# Reading a nanobody interface on bacterial cysteinyl-tRNA synthetase

The starting design is a 119-residue nanobody that sits against the C-terminal stretch of its target, a sequence from bacterial cysteinyl-tRNA synthetase. All the structures and binding effects described here come from computation, with no experiment behind them.

Target: MPDITEGDLTFEFPAEWAVSKLDGWSFYRNQFTNVGGGTKSVDIVASEPQGRCLWLIEVKDFRQRTREKVLPLAEEFALKVRDSLAVLAAARFNANDDDEKSFADKALRAHGLRIVLHLEQTARPSKLFPRAVDAADVLQRLKQITKPIDPHPVICSRSDLGRVRWLVK

Starting nanobody: QVQLVESGGGLVQAGGSLRLSCAASGSIVNIEIMGWYRQAPGKQRELVAAILSGGSTNYADSVKGRFTISRDNAKNTVYLQMNSLKPGDTAVYYCNLKVYESVRQKDYWGQGTQVTVSS

Co-folded model of the target and the binder:
Amino acid sequence: MPDITEGDLTFEFPAEWAVSKLDGWSFYRNQFTNVGGGTKSVDIVASEPQGRCLWLIEVKDFRQRTREKVLPLAEEFALKVRDSLAVLAAARFNANDDDEKSFADKALRAHGLRIVLHLEQTARPSKLFPRAVDAADVLQRLKQITKPIDPHPVICSRSDLGRVRWLVK
Amino acid sequence: QVQLVESGGGLVQAGGSLRLSCAASGSIVNIEIMGWYRQAPGKQRELVAAILSGGSTNYADSVKGRFTISRDNAKNTVYLQMNSLKPGDTAVYYCNLKVYESVRQKDYWGQGTQVTVSS
Repeated sequence: MPDITEGDLTFEFPAEWAVSKLDGWSFYRNQFTNVGGGTKSVDIVASEPQGRCLWLIEVKDFRQRTREKVLPLAEEFALKVRDSLAVLAAARFNANDDDEKSFADKALRAHGLRIVLHLEQTARPSKLFPRAVDAADVLQRLKQITKPIDPHPVICSRSDLGRVRWLVK
Repeated sequence: QVQLVESGGGLVQAGGSLRLSCAASGSIVNIEIMGWYRQAPGKQRELVAAILSGGSTNYADSVKGRFTISRDNAKNTVYLQMNSLKPGDTAVYYCNLKVYESVRQKDYWGQGTQVTVSS
């Protein structure tokens, strides 16, 4: 079972999936991150076997910290998704690491594309310590702005897997 | 039309055990994830345990070491063995089956079964 750890979370994928931390690629960190005045990427990319689907996964954990960014979360995630597609396309041609290049090649051959925001928030919100975001509002906004990429984006958590195909510990 | 039949809930004293089962009827194939959620009054529904078709499992921290999830792929049935039950485990338990049909995932939910743990 391939797995990826992001922060305190471990993502466990079905057998024969290819998974990688995109934001840890040498191509991204050393070559691509400054393109266009700065780029960002999602945390995890996962490819189903036989090119059935590519998954772009962003992890946001607000259980012990508030969100301090001015840009709304849906817009931030959409920009990371867009930039991640650019990273994958560029890596297919120009990555020096053969594993990153091969992963990008397989990813670009996928039949489908899905985007996922894995969102952890406090289980006990209060007036003094509210939830950082309203997940329903974020999802509604995502459906509007990412429609050409994925008309059915997913927001999920450890306590609610949503429509994903992996487990999170 | 797929229907889920849940069984095994009820009233039990703290420290006791229960075994939940959930069987899918109808024409259903390729169940990738089987799981149990629970919801106590005034609380959000939460994942208790899940199992992939390949056998990998995940548990909520609050039940780890006490609950065991298992599946019988031939019978399209998922089980939850609940040991060392605590009053905090009192909830309605729902089974959930995640099925992939081509590029779409479908969720099937049981009607829920009450588990009540008395002190």

Numbering is sequential along each chain, with no antibody scheme applied. The nanobody's framework meets the target loop from Arg158 to Leu161, while CDR2 lies along the strand carrying Leu167 to Lys169. CDR1 and CDR3 gather around target Arg163 and Arg165. Every substitution is in the nanobody.

## The three CDRs along the C-terminal stretch

The first variant changes Lys106 to Tyr, at a CDR3 position with no steady target contact. Relative to the starting design, this makes a far better predicted binder, and Tyr106 is carried forward. The tyrosine has no steady contact either, so any explanation, such as a better-organized loop, is a guess.

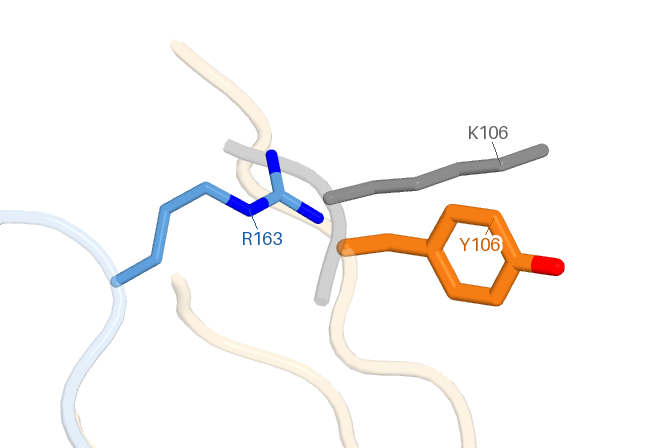
Lys106 to Tyr near target Arg163, with the old side chain gray, the new one orange and target residues blue. Dashes in these pictures mark polar contacts in a single prediction; the text goes by what most predictions agree on, which may be fewer bonds.

Next is Asn58 to Tyr in CDR2. The asparagine packs against target Leu167 and Lys169 and hydrogen-bonds to the Val168 backbone. Benchmarked against the best design so far, the variant ranks about equally for predicted binding, and Asn58 stays. The ring rests on target Arg158, which loses its salt bridge to nanobody Asp61, so gains and losses may cancel.

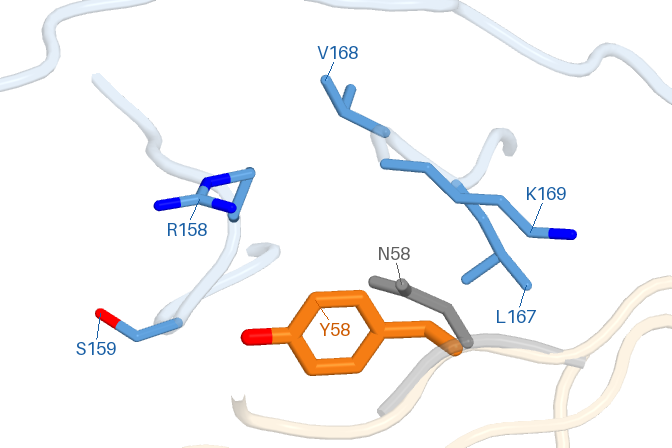
Asn58 to Tyr, with target Arg158, Ser159 and Leu167 to Lys169.

Ile33 to Met comes with Tyr100 to Phe. Both old residues lean on target Arg165, and Ile33 also on Leu167. In silico, affinity improves greatly, and both are kept. Met33 reaches target Leu161, Arg165 and Trp166, while Phe100 moves onto target Arg52. Flexible methionine may fit this largely nonpolar patch better, though neither substitution can be credited alone.

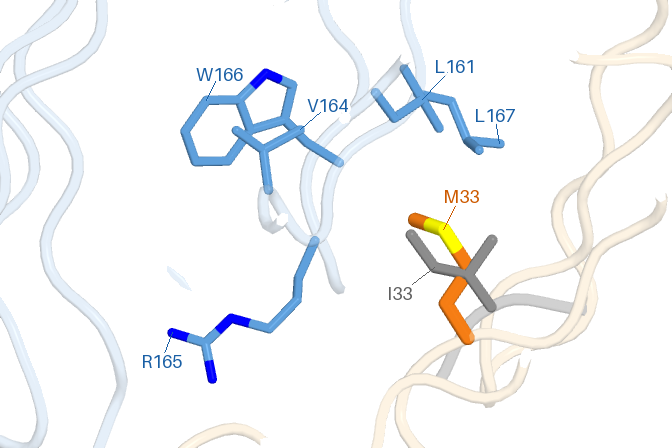
Ile33 to Met, with target Leu161 and Val164 to Leu167.

Two reversions follow: Phe100 to Tyr and Tyr106 to Lys. Phe100 lies against target Arg52, and Tyr106 only grazes Arg163. Compared with the best design so far, the pair makes a far poorer predicted binder and is dropped. The nanobody docks differently, with Tyr100 on target Ile4, Val19 and Ser20. Met33 apparently cannot hold the pose alone.

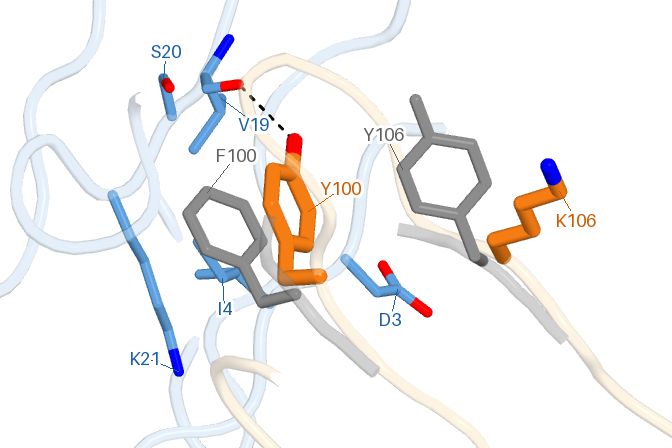
Phe100 to Tyr and Tyr106 to Lys, with the old binder laid onto the new pose near target Ile4, Val19 and Ser20.

Thr57 to Phe is paired with Phe100 to Ile. Thr57 makes a backbone hydrogen bond to target Lys169, and Phe100 covers target Arg52. The variant ranks far lower for predicted binding and is discarded. No reliable pose emerges to show which substitution is responsible.

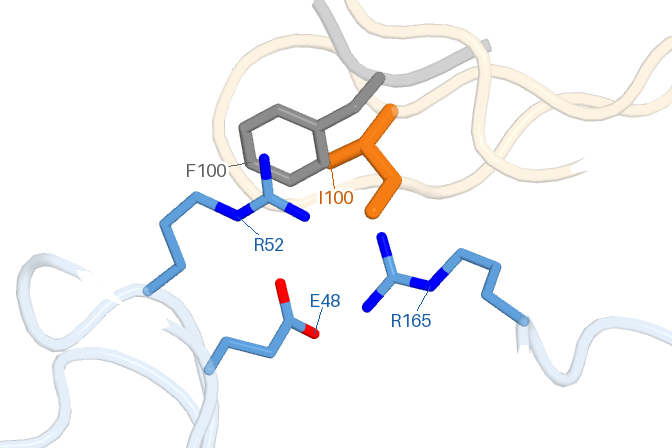
Phe100 to Ile, laid onto the earlier pose beside target Glu48, Arg52 and Arg165.

In CDR1, Val29 to Phe accompanies Met33 to Glu. Val29 has no steady contact, while Met33 nestles against target Leu161, Arg165 and Trp166. Computed affinity declines sharply, and neither is kept. The pose is uncertain. Burying a charge against leucine and tryptophan is plausibly costly, although Phe29 may contribute.

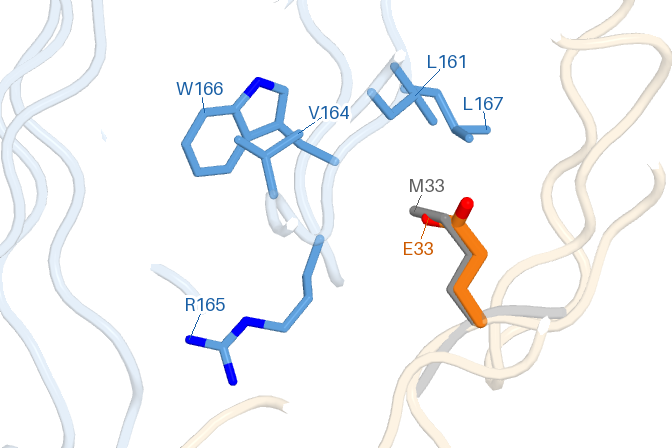
Met33 to Glu, laid onto the earlier pose beside target Leu161 and Val164 to Leu167.

Glu32 to His is combined with Asn58 to Asp. Glu32 forms salt bridges with target Arg52 and Arg165 but sits near Glu48, and Asn58 lies along the target strand. The result is a poorer predicted binder, so both old residues stay. His32 touches target Pro14 and Arg165 without forming salt bridges, and Asp58 loses the Val168 hydrogen bond. Since Tyr58 gives up that bond harmlessly, the missing salt bridges are a reasonable suspect.

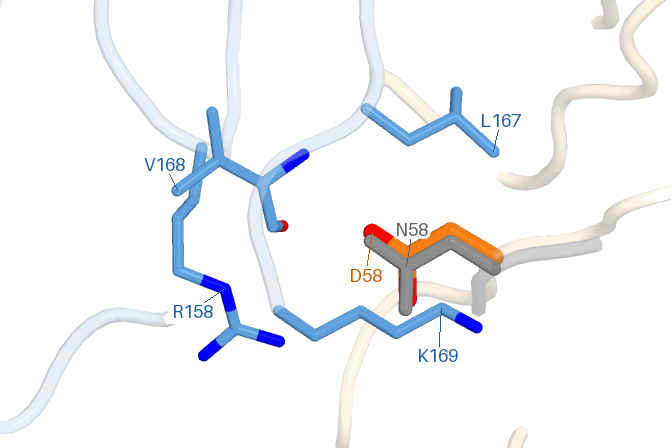
Asn58 to Asp, with target Arg158 and Leu167 to Lys169.

## CDR3 and CDR2 on either side of target Arg165

Phe100 to Gln comes with Gln105 to Leu. Phe100 rests on target Arg52, while Gln105 hydrogen-bonds to Arg165 and, through its backbone, to Arg163. Against the best design so far, the variant ranks higher for predicted binding, and both are carried forward. Gln100 hydrogen-bonds to target Glu48, and Leu105 packs among Trp55, Arg114, Arg163 and Arg165. Nanobody Val103 also settles onto target Arg52, Cys53 and His111. Arginines have nonpolar stems, which together with the tryptophan probably make a good seat for leucine.

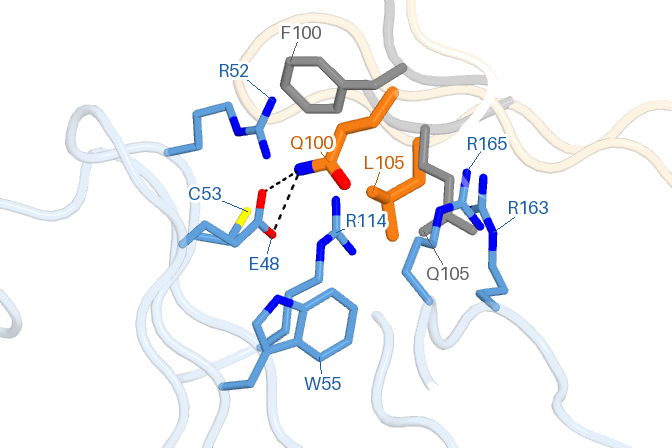
Gln105 to Leu and Phe100 to Gln, with target Glu48, Trp55, Arg114, Arg163 and Arg165.

Leu52 to Gln replaces a CDR2 side chain that packs against target Leu167. In silico, affinity falls steeply, and Leu52 stays. No dependable pose is found. A polar amide likely substitutes poorly in this leucine-to-leucine contact.

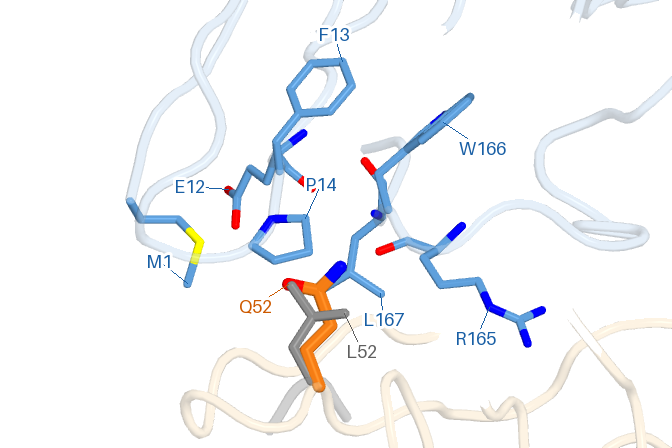
Leu52 to Gln, laid onto the earlier pose near target Glu12, Pro14 and Leu167.

Val99 to Leu is paired with Leu105 to Gln. Val99 makes a backbone hydrogen bond to target Arg165, and Leu105 sits beside Trp55. Relative to the best design so far, this makes a poorer predicted binder and is set aside. Leu99 keeps the backbone bond, but Gln105 leaves target Trp55 and Arg114 for Glu48, which loses its bond to Gln100. The lost packing is a likely cause, though Leu99 is not cleared.

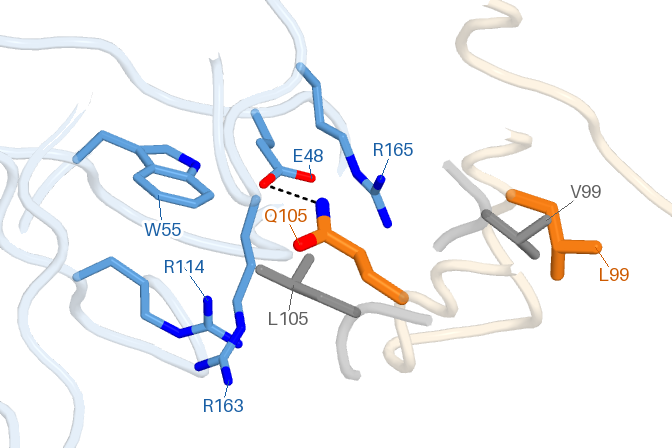
Leu105 to Gln and Val99 to Leu, with target Glu48, Trp55, Arg114, Arg163 and Arg165.

Asp107 to Gln alters the residue forming salt bridges with target Arg163 and Arg165. The variant ranks far lower for predicted binding, so Asp107 stays. Gln107 merely rests against Arg163. This single substitution suggests that the arginine pair needs a negative partner.

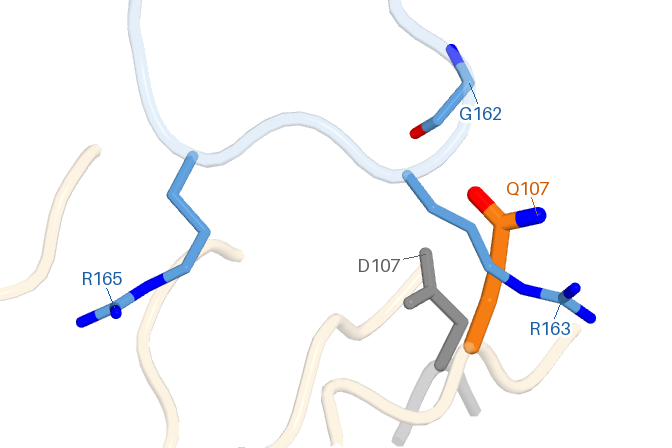
Asp107 to Gln, with target Gly162, Arg163 and Arg165.

Leu52 to Lys revisits the contact with target Leu167. Computed affinity declines sharply, and the variant is dropped. Again the pose is unresolved. Despite its long aliphatic stem, lysine brings a charge to what seems to be a nonpolar site.

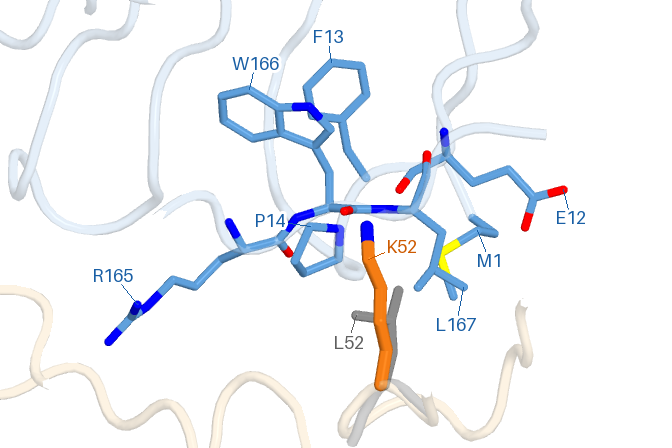
Leu52 to Lys, laid onto the earlier pose near target Glu12, Pro14 and Leu167.

Ser56 to Asn accompanies Leu105 to Ile. Ser56 brushes target Met1, Glu12 and Leu167, while Leu105 lies between Trp55 and the arginines. The pair makes a far poorer predicted binder and is not kept. Asn56 gains a hydrogen bond to target Glu12, but Ile105 retains only the Arg165 contact. Isoleucine branches closer to the backbone, which may spoil the fit, though Asn56 could share the blame.

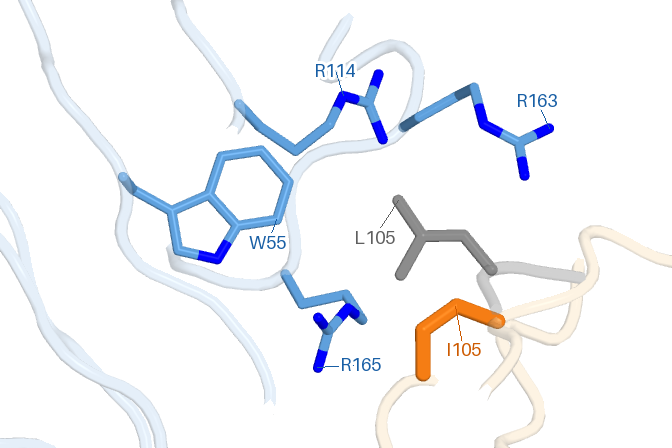
Leu105 to Ile, with target Trp55, Arg114, Arg163 and Arg165.

Leu105 to Ile returns, now with Tyr106 to Arg. Leu105 packs as before, and Tyr106 by now makes a backbone hydrogen bond to target Arg165. The variant ranks far lower for predicted binding and is discarded. Its pose is unreliable, but a new positive charge near the target arginines could compound a poor isoleucine fit.

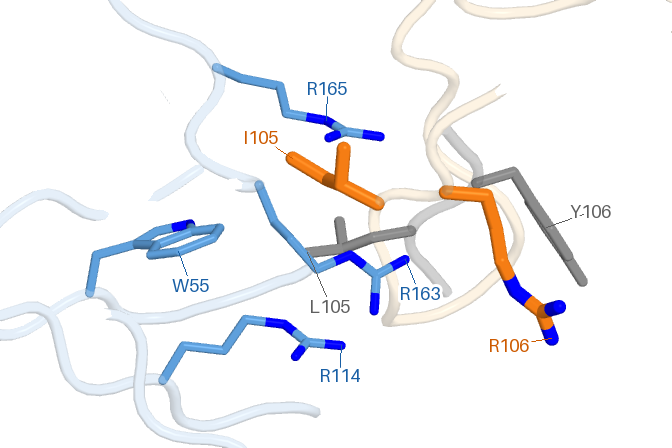
Leu105 to Ile and Tyr106 to Arg, laid onto the earlier pose near target Trp55, Arg114, Arg163 and Arg165.

Asn58 to Thr comes with Val103 to Trp. Asn58 meets target Leu167 to Lys169, and Val103 tucks against target Arg52, Cys53, His111 and Gly112. In silico, affinity declines, and neither is kept. Thr58 preserves the asparagine's contacts, whereas Trp103 retains only Arg52 and His111 and loses a backbone bond to target Arg114. The indole may be too bulky here.

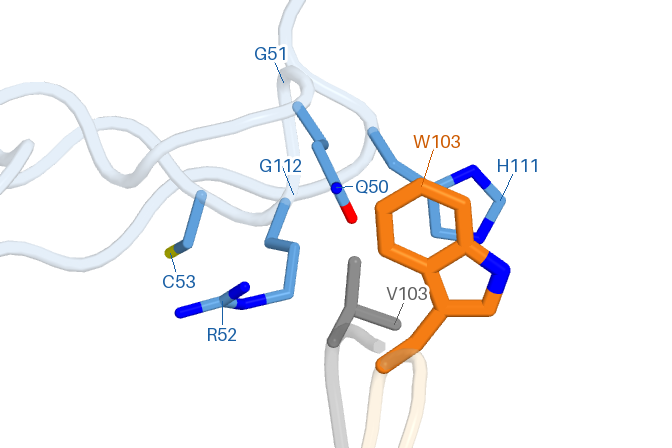
Val103 to Trp, with target Gln50 to Cys53, His111 and Gly112.

Leu52 to Phe is combined with Asn58 to Glu. Both old residues touch target Leu167, and Asn58 also meets Val168 and Lys169. Relative to the best design so far, this makes a far poorer predicted binder and is dropped. With no trustworthy pose, crowding by the ring cannot be separated from the effect of the new charge.

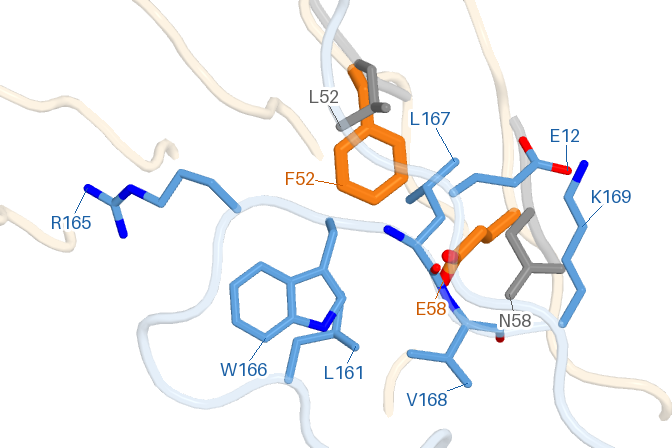
Asn58 to Glu and Leu52 to Phe, laid onto the earlier pose near target Glu12 and Arg165 to Lys169.

## The whole interface

The best design overall carries Ile33 to Met, Tyr100 to Gln, Gln105 to Leu and Lys106 to Tyr. Its interface is modelled with confidence, and its predicted binding is far better than the starting design's.

Final nanobody: QVQLVESGGGLVQAGGSLRLSCAASGSIVNIEMMGWYRQAPGKQRELVAAILSGGSTNYADSVKGRFTISRDNAKNTVYLQMNSLKPGDTAVYYCNLKVQESVRLYDYWGQGTQVTVSS

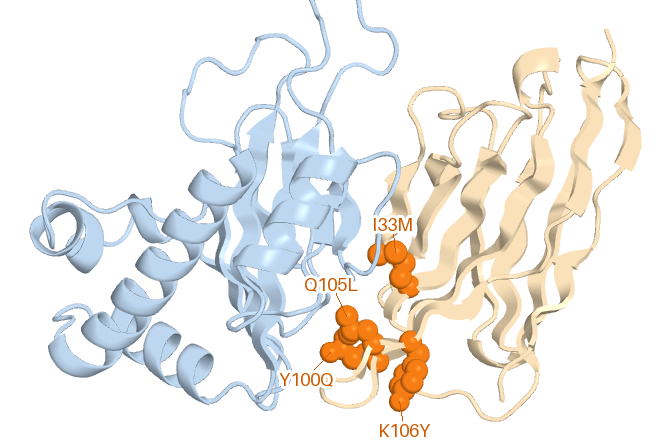
The final complex, with the target pale blue, the nanobody pale orange and the substituted side chains as orange spheres.

The predictions favor a binder that offers the target's arginines both negative charge and nonpolar packing. The clearest single-substitution evidence supports Asp107 facing target Arg163 and Arg165, Leu52 against target Leu167, and tyrosine over lysine at nanobody position 106, for reasons the contacts leave open.

Paired substitutions point more tentatively to Leu105 beside target Trp55, a compact Val103 near Cys53 and His111, and Met33 against Leu161 and Trp166. They also suggest Glu32 facing target Arg52 and a polar Gln100 facing Glu48. Nanobody position 58 looks more forgiving, since tyrosine serves about as well as asparagine.

In the nanobody, the predictions argue against polar or charged residues at 52, a neutralized 107 and positive charge at 106. With less certainty, they also disfavor an acid at 33, a bulky ring at 103 and isoleucine at 105.